# Substitutions in a minibinder against thioredoxin 1-like from Antennarius striatus

Target: MSSSGEVIVIHSEEEFKTKVLQSSSLVIVDFYAEWCGPCRQFSPVLRKAGKMFKDDVVIVKVDIDEVSTLADTYSVRSIPTVIVFQDGQIVERKEGAMPEQALTAFIQTRIGKK

Starting binder: QSVREVVFVVSFEGREVRIYVYQQGNQITAHAYTDDKYDDRPEVRRLAFRLAREIFRELAAEEAQ

Backbone model:
């Protein structure tokens, strides 16, 4: 069972390395915090996308309060911030929550470019 | 009621730091200036987000009601 189709919450730099940097999948990383209203509104959109694209993408969430070193490394200055990785490389970065249609279109475009 | 902009003035490592926290539509931003110059050091960014957390915790609790 290779793809979970679910949102993965990571809790350490080591999990980030294995789940994001060493993944061969297209990985969508959401940097968030629990006190962030826009982040809470974005969470169900991410969860739906994870189910919709379960065979094509991996969705990961990073709590900037729990793993602040990752927020440092990727220069997170606003939340939510989405950073997209492919084969350990950053291929896109977007600040701010996206509505469902925007996230869906974004993911479909990335998958279709293959 | 959304928070528009809150400014903190704090002392950090013996210097005065001015921290701005605000919600800009679909995102929350926190940034800082030390001696009127943009300060992008990770430790200052962490302080800025810690202050943002204090402001927005009350709003998050009210939204859960």
């Amino acid at each position: 069972m290779s793809s979970s189709g679910e949102v993965i919450v990571i809790h350490s730099e080591e999990e980030f390395k294995t789940k994001v940097l060493q993944s061969s999948s297209l990985v969508i990383v959401d940097f968030y915090a629990e006190w962030c209203g826009p982040c809470r509104q974005f969470s169900p959109v991410l969860r739906k996308a994870g189910k919709m694209f379960k065979d094509d993408v991996v969705i990961v969430k990073v709590d900037i309060d729990e793993v602040s070193t990752l927020a440092d490394t990727y220069s997170v200055r606003s939340i939510p911030t989405v950073i997209v990785f492919q084969d350990g490389q950053i291929v896109e970065r977007k600040e701010g929550a996206m509505p469902e249609q925007a996230l869906t279109a974004f993911i479909q475009t990335r998958i279709g470019k293959k | 009621q959304s928070v528009r902009e809150v400014v903190f003035v704090v002392s950090f490592e013996g210097r005065e730091v001015r921290i701005y926290v605000y919600q800009q539509g679909n995102q929350i931003t926190a940034h800082a200036y030390t001696d009127d110059k943009y300060d992008d050091r990770p430790e200052v960014r962490r302080l800025a987000f810690r202050l943002a957390r204090e402001i927005f915790r009350e709003l998050a609790a009210e939204e859960a009601q």

All structures here were computed, and every effect reflects how a modelled interface was rated, with nothing measured.

## Mutant 1: D40E, R46A, F49K, A60T

In the starting binder, the first reference, loop residue D40 formed a salt bridge with target R77. On the binder's helix, R46 paired with target D72, F49 lay against target W35, I64, R77, S78 and I79, and A60 only grazed the target.

Predicted affinity was much lower. The model could not place this mutant reliably, so its contacts were unknown. Putting a charged lysine into a largely hydrophobic site while disturbing salt bridges was a plausible cause, though no single substitution could be blamed.

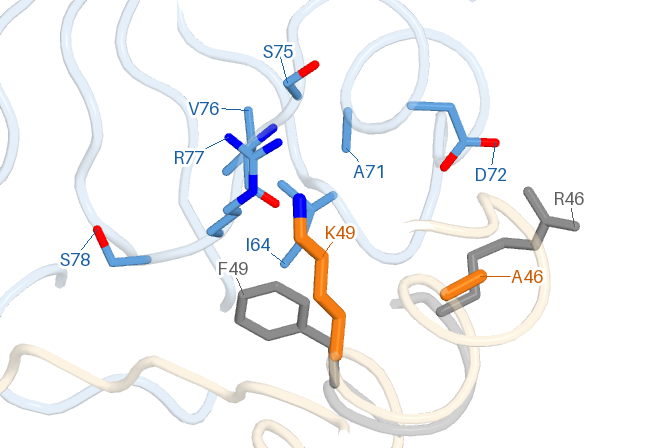
F49K and R46A overlaid on the earlier design's pose near target I64, D72 and R77, with old side chains gray, new ones orange and target residues blue. Throughout, dashed lines are the polar contacts of just the one model drawn; only those that persist from model to model count as bonds in the text.

## Mutant 2: Q27A, A30V

Both positions lay on the binder's third strand. Q27 rested on target E95 and G96 and hydrogen bonded to the G96 backbone, while A30 made a backbone hydrogen bond with target R77.

The pair was predicted to be helpful and became the reference. A27 made only light contact, V30 kept the backbone bond, binder T29 traded packing for a hydrogen bond to target S78, and binder R45 settled against target R77. Valine favors strands more than alanine does and may have steadied the pairing, but the two substitutions were not tested apart.

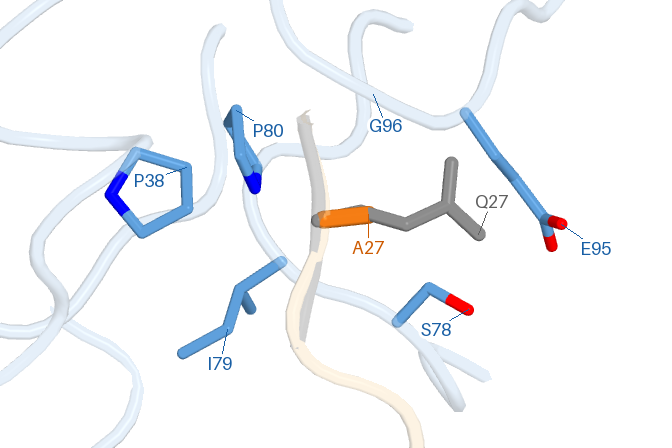
Q27A beside target S78, P80, E95 and G96.

## Mutant 3: A27L, I28T, R45Y, A60I

Binder I28, on the same strand, packed against target W35, C36 and P38 and paired its backbone with target I79. Helix residue R45 lay on target S75 and R77, whereas A27 and A60 had only glancing contacts.

This was expected to be a far weaker binder. L27 reached target E95 and G96, I60 reached W35 and R40, and Y45 stayed on R77, but T28 lost C36 and P38. The binder's Y38 and D40 also lost their hydrogen bond and salt bridge to target R77. Those losses apparently outweighed the added packing.

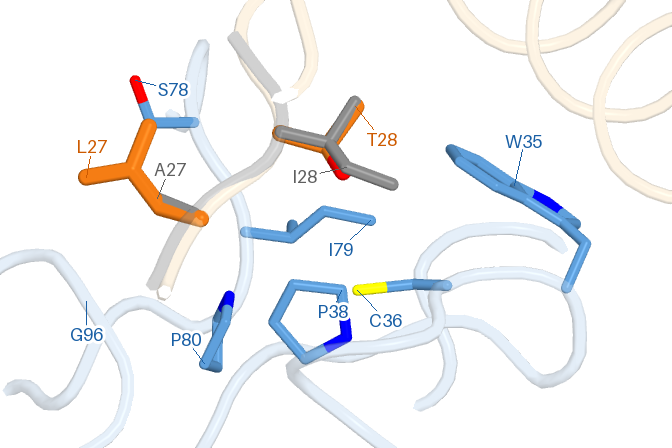
I28T and A27L near target W35, C36, P38 and G96.

## Mutant 4: N26Y, F56Y

Loop residue N26 packed on target G96 and A97 and hydrogen bonded to the A97 backbone through both its own backbone and its side chain. Helix residue F56 rested on target W35.

Predicted binding was essentially unchanged, and the reference stayed. Y26 kept the packing and the backbone pairing, suggesting that the asparagine's extra bond was dispensable. Y56 still offered target W35 an aromatic ring.

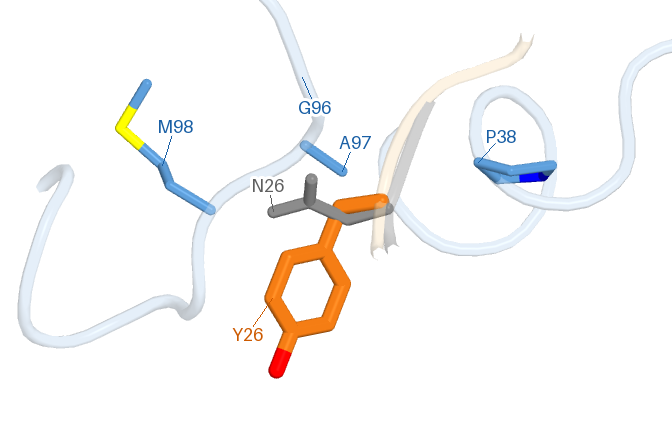
N26Y next to target G96, A97 and M98.

## Mutant 5: I28Y, P42V, R45K, R53L

Binder I28 covered target W35, C36 and P38. Along the helix, P42 touched target D72, R45 touched S75 and R77, and R53 lay on W35 while forming a salt bridge with D65.

The set was predicted to be very harmful and was discarded. Y28 lost target P38, V42 left D72, K45 kept only R77, and L53 could not replace the salt bridge. The bonds from binder Y38 and D40 to target R77 disappeared too, so the damage was probably spread across the interface.

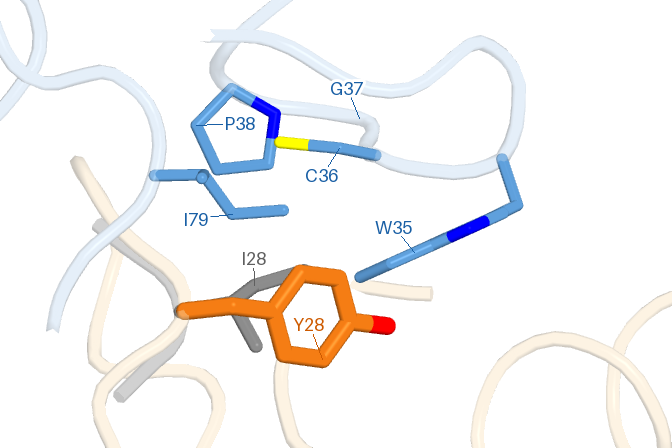
I28Y against target W35, C36, P38 and I79.

## Mutant 6: V6S, Q24D, N26Y, H31R

Binder strand residues V6, Q24 and H31 had no lasting contact with the target. N26 sat against target G96 and A97.

Predicted affinity was higher, making this the new reference. S6 and R31 remained out of contact, D24 brushed target P38, and Y26 kept just the backbone bond to A97. Elsewhere, binder T29 gained packing on target S78, as did V30 and D40 on R77, while binder Q23 eased off P38.

The substituted residues' own contacts did not explain the gain. N26Y had been part of a neutral pair in mutant 4, so an indirect effect of the others on the binder's sheet was possible.

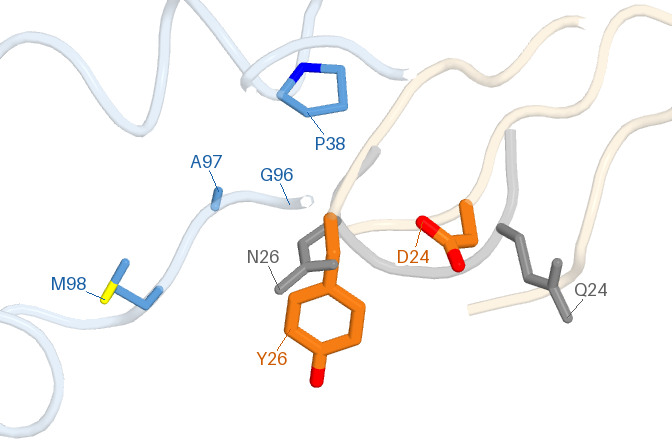
N26Y and Q24D near target P38, G96 and A97.

## Mutant 7: G25V, A27I, A52F, R53V

Binder G25, in a loop, skimmed target P38 and Q41, and A27 was similarly loose. Helix residues A52 and R53 both touched target W35, with R53 also bridging to D65.

Predicted binding was much weaker, so none of these was kept. V25 added nothing, I27 reached target S78, E95 and G96, and F52 reached I79. However, V53 gave up the salt bridge and binder I28 lost target W35. The bulky F52 may have crowded that site, or valine may have strained a turn suited to glycine.

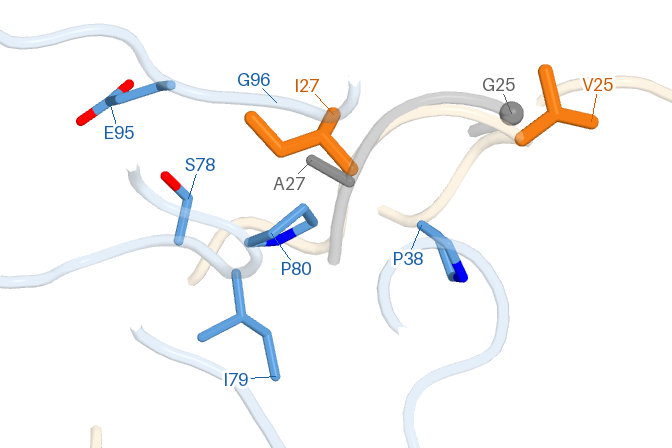
A27I and G25V near target P38, S78, E95 and G96.

## Mutant 8: Y26F, R57E

Binder Y26 held target A97 through its backbone, and helix residue R57 barely reached target W35.

These substitutions were predicted to be harmless but brought no gain, leaving the reference in place. F26 kept the backbone bond and E57 made no persistent contact. Neither the tyrosine hydroxyl nor the charge at this edge of the interface seemed to matter much.

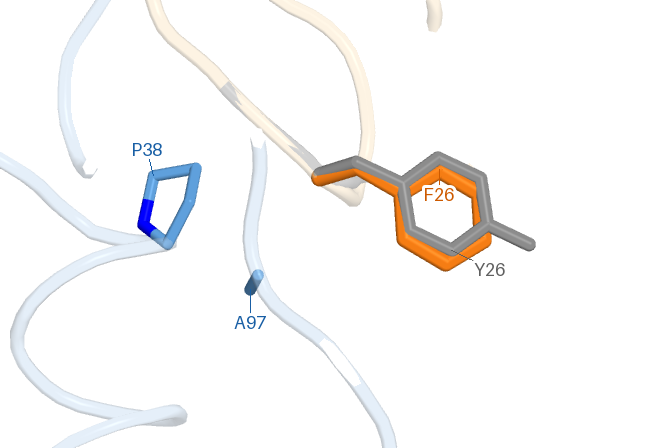
Y26F beside target P38 and A97.

## Mutant 9: Y26D, I28M, Y38F, D40N

Binder Y26 and I28 paired with the backbone of target A97 and I79. In a binder loop, Y38 hydrogen bonded to target R77 and D40 formed a salt bridge with it.

Although most of the changes looked conservative, they were expected to hurt badly. D26 and M28 preserved their predecessors' contacts, but F38 lost the target and N40 scarcely met R77. Removing both the hydroxyl and the negative charge that held this arginine was the likeliest explanation.

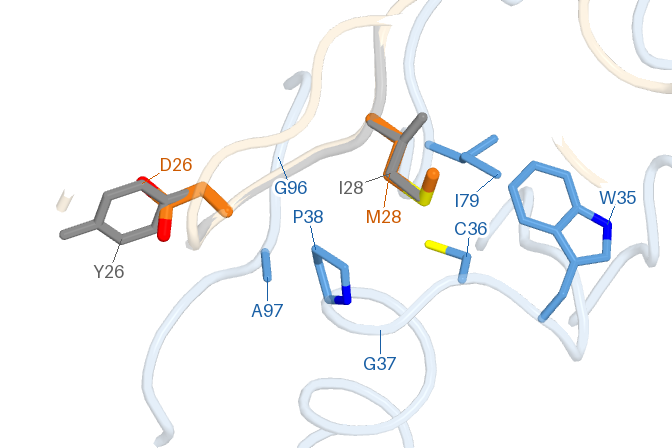
I28M and Y26D near target W35, P38, I79 and A97.

## Mutant 10: D24E, T29M, D40E, R46A

Binder D24 brushed target P38, and T29 packed against and hydrogen bonded to target S78. D40 and R46 formed salt bridges with target R77 and D72, respectively.

The outcome was a much lower predicted affinity. M29 kept the packing without the hydrogen bond, and E24, E40 and A46 had no stable contacts. Binder Y38 also let go of target R77, and R45 lost a bond to the D72 backbone. Since glutamate kept the charge yet missed R77, side-chain length probably mattered at position 40.

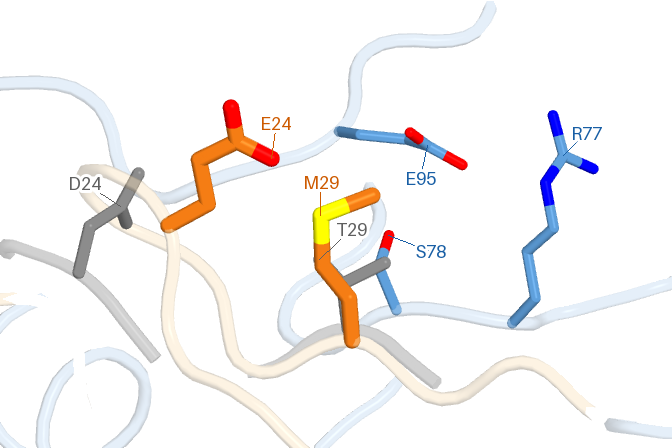
T29M and D24E with target R77, S78 and E95.

## Mutant 11: Q23S, D40K, F49V, R53A

Binder Q23 lightly touched target P38, and D40 and R53 paired with target R77 and D65. F49 filled the space among target W35, I64 and V76 through I79.

This mutant was expected to be a weaker binder and was dropped. S23 lost contact, K40 hardly touched target R77, V49 was too short to fill the site, and A53 kept only W35. A new salt bridge from binder R45 to target D72 may have softened the loss, but the contacts did not clearly explain why it was not larger.

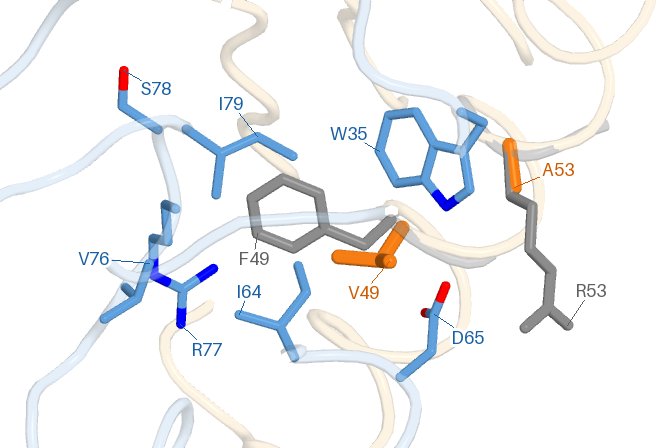
F49V and R53A facing target W35, I64, D65 and I79.

## Mutant 12: R45D, F56L

Binder R45 hydrogen bonded to the backbone of target D72 and packed on S75 and R77, despite sharing the latter's positive charge. F56 lay on target W35.

Predicted binding weakened sharply. D45 did form a salt bridge with target R77, and L56 still touched W35, but binder D40 lost its own bridge and V30 lost its packing on R77. The new aspartate may have competed for the arginine instead of adding to its partners, though F56L could also have contributed.

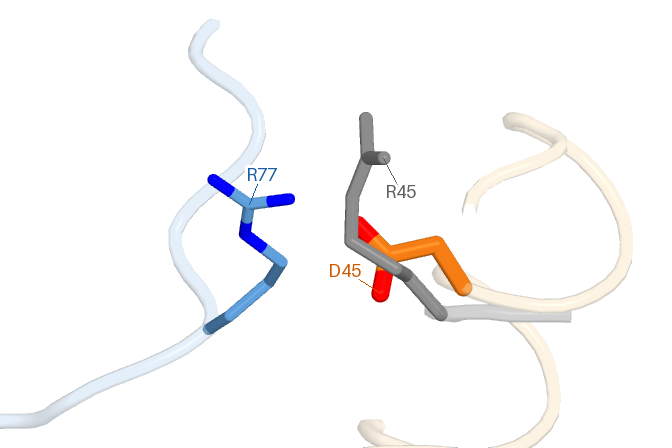
R45D and target R77, with the old binder overlaid on the new pose.

## Mutant 13: A27I, F49Y

Binder A27 sat loosely near target S78 and G96, while F49 occupied the site between target W35, I64 and V76 through I79.

Predicted affinity held about level, and the reference was retained. I27 packed on target S78, E95 and G96, and Y49 kept most of the ring's contacts while hydrogen bonding to the backbone of V76, R77 and S78. Binder T29 and V30 lost packing, which may have offset these gains. The result suggested that A27I alone had not caused the drop in mutant 7.

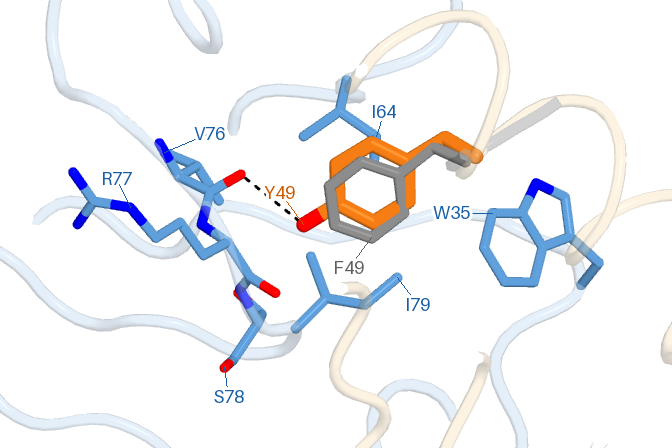
F49Y among target W35, I64, V76, R77, S78 and I79.

## Mutant 14: Q23R, R46W, A52L, F56K

Binder Q23 was marginal to the interface, R46 formed a salt bridge with target D72, and A52 and F56 flanked target W35.

Together these were expected to hurt considerably. R23 made no regular contact, W46 lay on target S68 instead of D72, and binder D40 packed less against R77. L52 and K56 still touched target W35, but extra bulk and a charge may have suited its ring poorly, compounding the lost salt bridge.

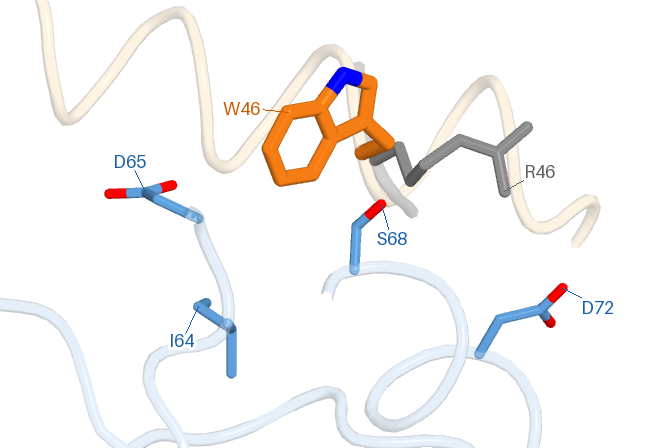
R46W near target D65, S68 and D72.

## Mutant 15: V30H, R45K

Binder V30 packed on target R77 and paired with its backbone. R45 spanned target D72, S75 and R77.

A far weaker binder was predicted. H30 kept both kinds of contact, but K45 lost the hydrogen bond and packing while remaining near the like-charged R77, and binder D40 lost its packing there. Lysine seemingly kept arginine's repulsion without its compensating contacts, although a cost from histidine could not be excluded.

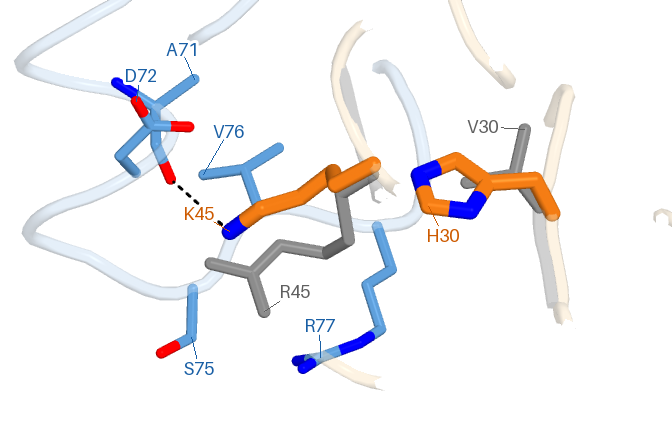
R45K and V30H around target D72, S75 and R77.

## Mutant 16: Y26S, A27L, Y38A, R45L

Binder Y26 paired with target A97, A27 made light contact nearby, and Y38 hydrogen bonded to target R77. R45 again reached target D72, S75 and R77.

Predicted affinity was lower, and the reference stood. S26 kept the backbone bond and L27 reached target E95 and G96, but A38 lost contact, L45 retained only R77, and binder T29 lost packing on S78. Binder D40 kept its salt bridge, which may have limited the damage.

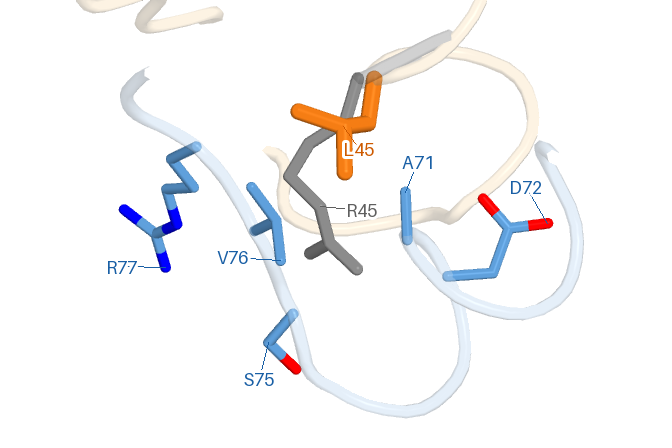
R45L beside target D72, S75 and R77.

## The best design and what the target wants

Mutant 6 was the best overall, carrying Q27A and A30V along with V6S, Q24D, N26Y and H31R. Its interface was modelled with confidence, and its predicted binding was much stronger than that of the starting binder.

Final binder: QSVRESVFVVSFEGREVRIYVYQDGYAITVRAYTDDKYDDRPEVRRLAFRLAREIFRELAAEEAQ

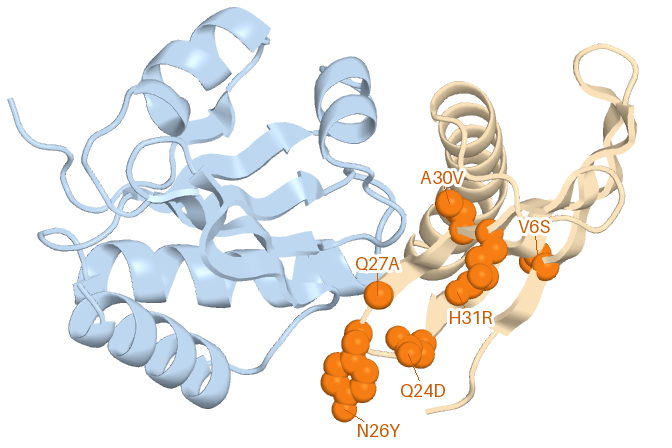
The whole final complex, with the target pale blue, the binder pale orange and side chains that differ from the start shown as orange spheres.

The predictions favored backbone pairing from binder positions 26, 28 and 30 to target A97, I79 and R77. Position 26 accepted asparagine or an aromatic residue, and 27 alanine or isoleucine. The best design had hydrophobic I28 over target W35, C36 and P38, a hydroxyl from T29 for S78, and strand-forming valine at 30. On the helix, the predictions favored an aromatic ring at 49, with small A52 and aromatic 56 beside target W35.

Around that core, they favored the Y38 hydroxyl and the short, acidic D40 for target R77, arginine at 45 for the D72 backbone, and R46 and R53 for salt bridges to target D72 and D65. Because substitutions came in groups, these preferences were inferences. The changes to avoid, as modelled, were disturbing the partners of target R77, removing the salt bridges, putting a small or charged residue at 49, and adding bulk at 28 or 52 beside target W35.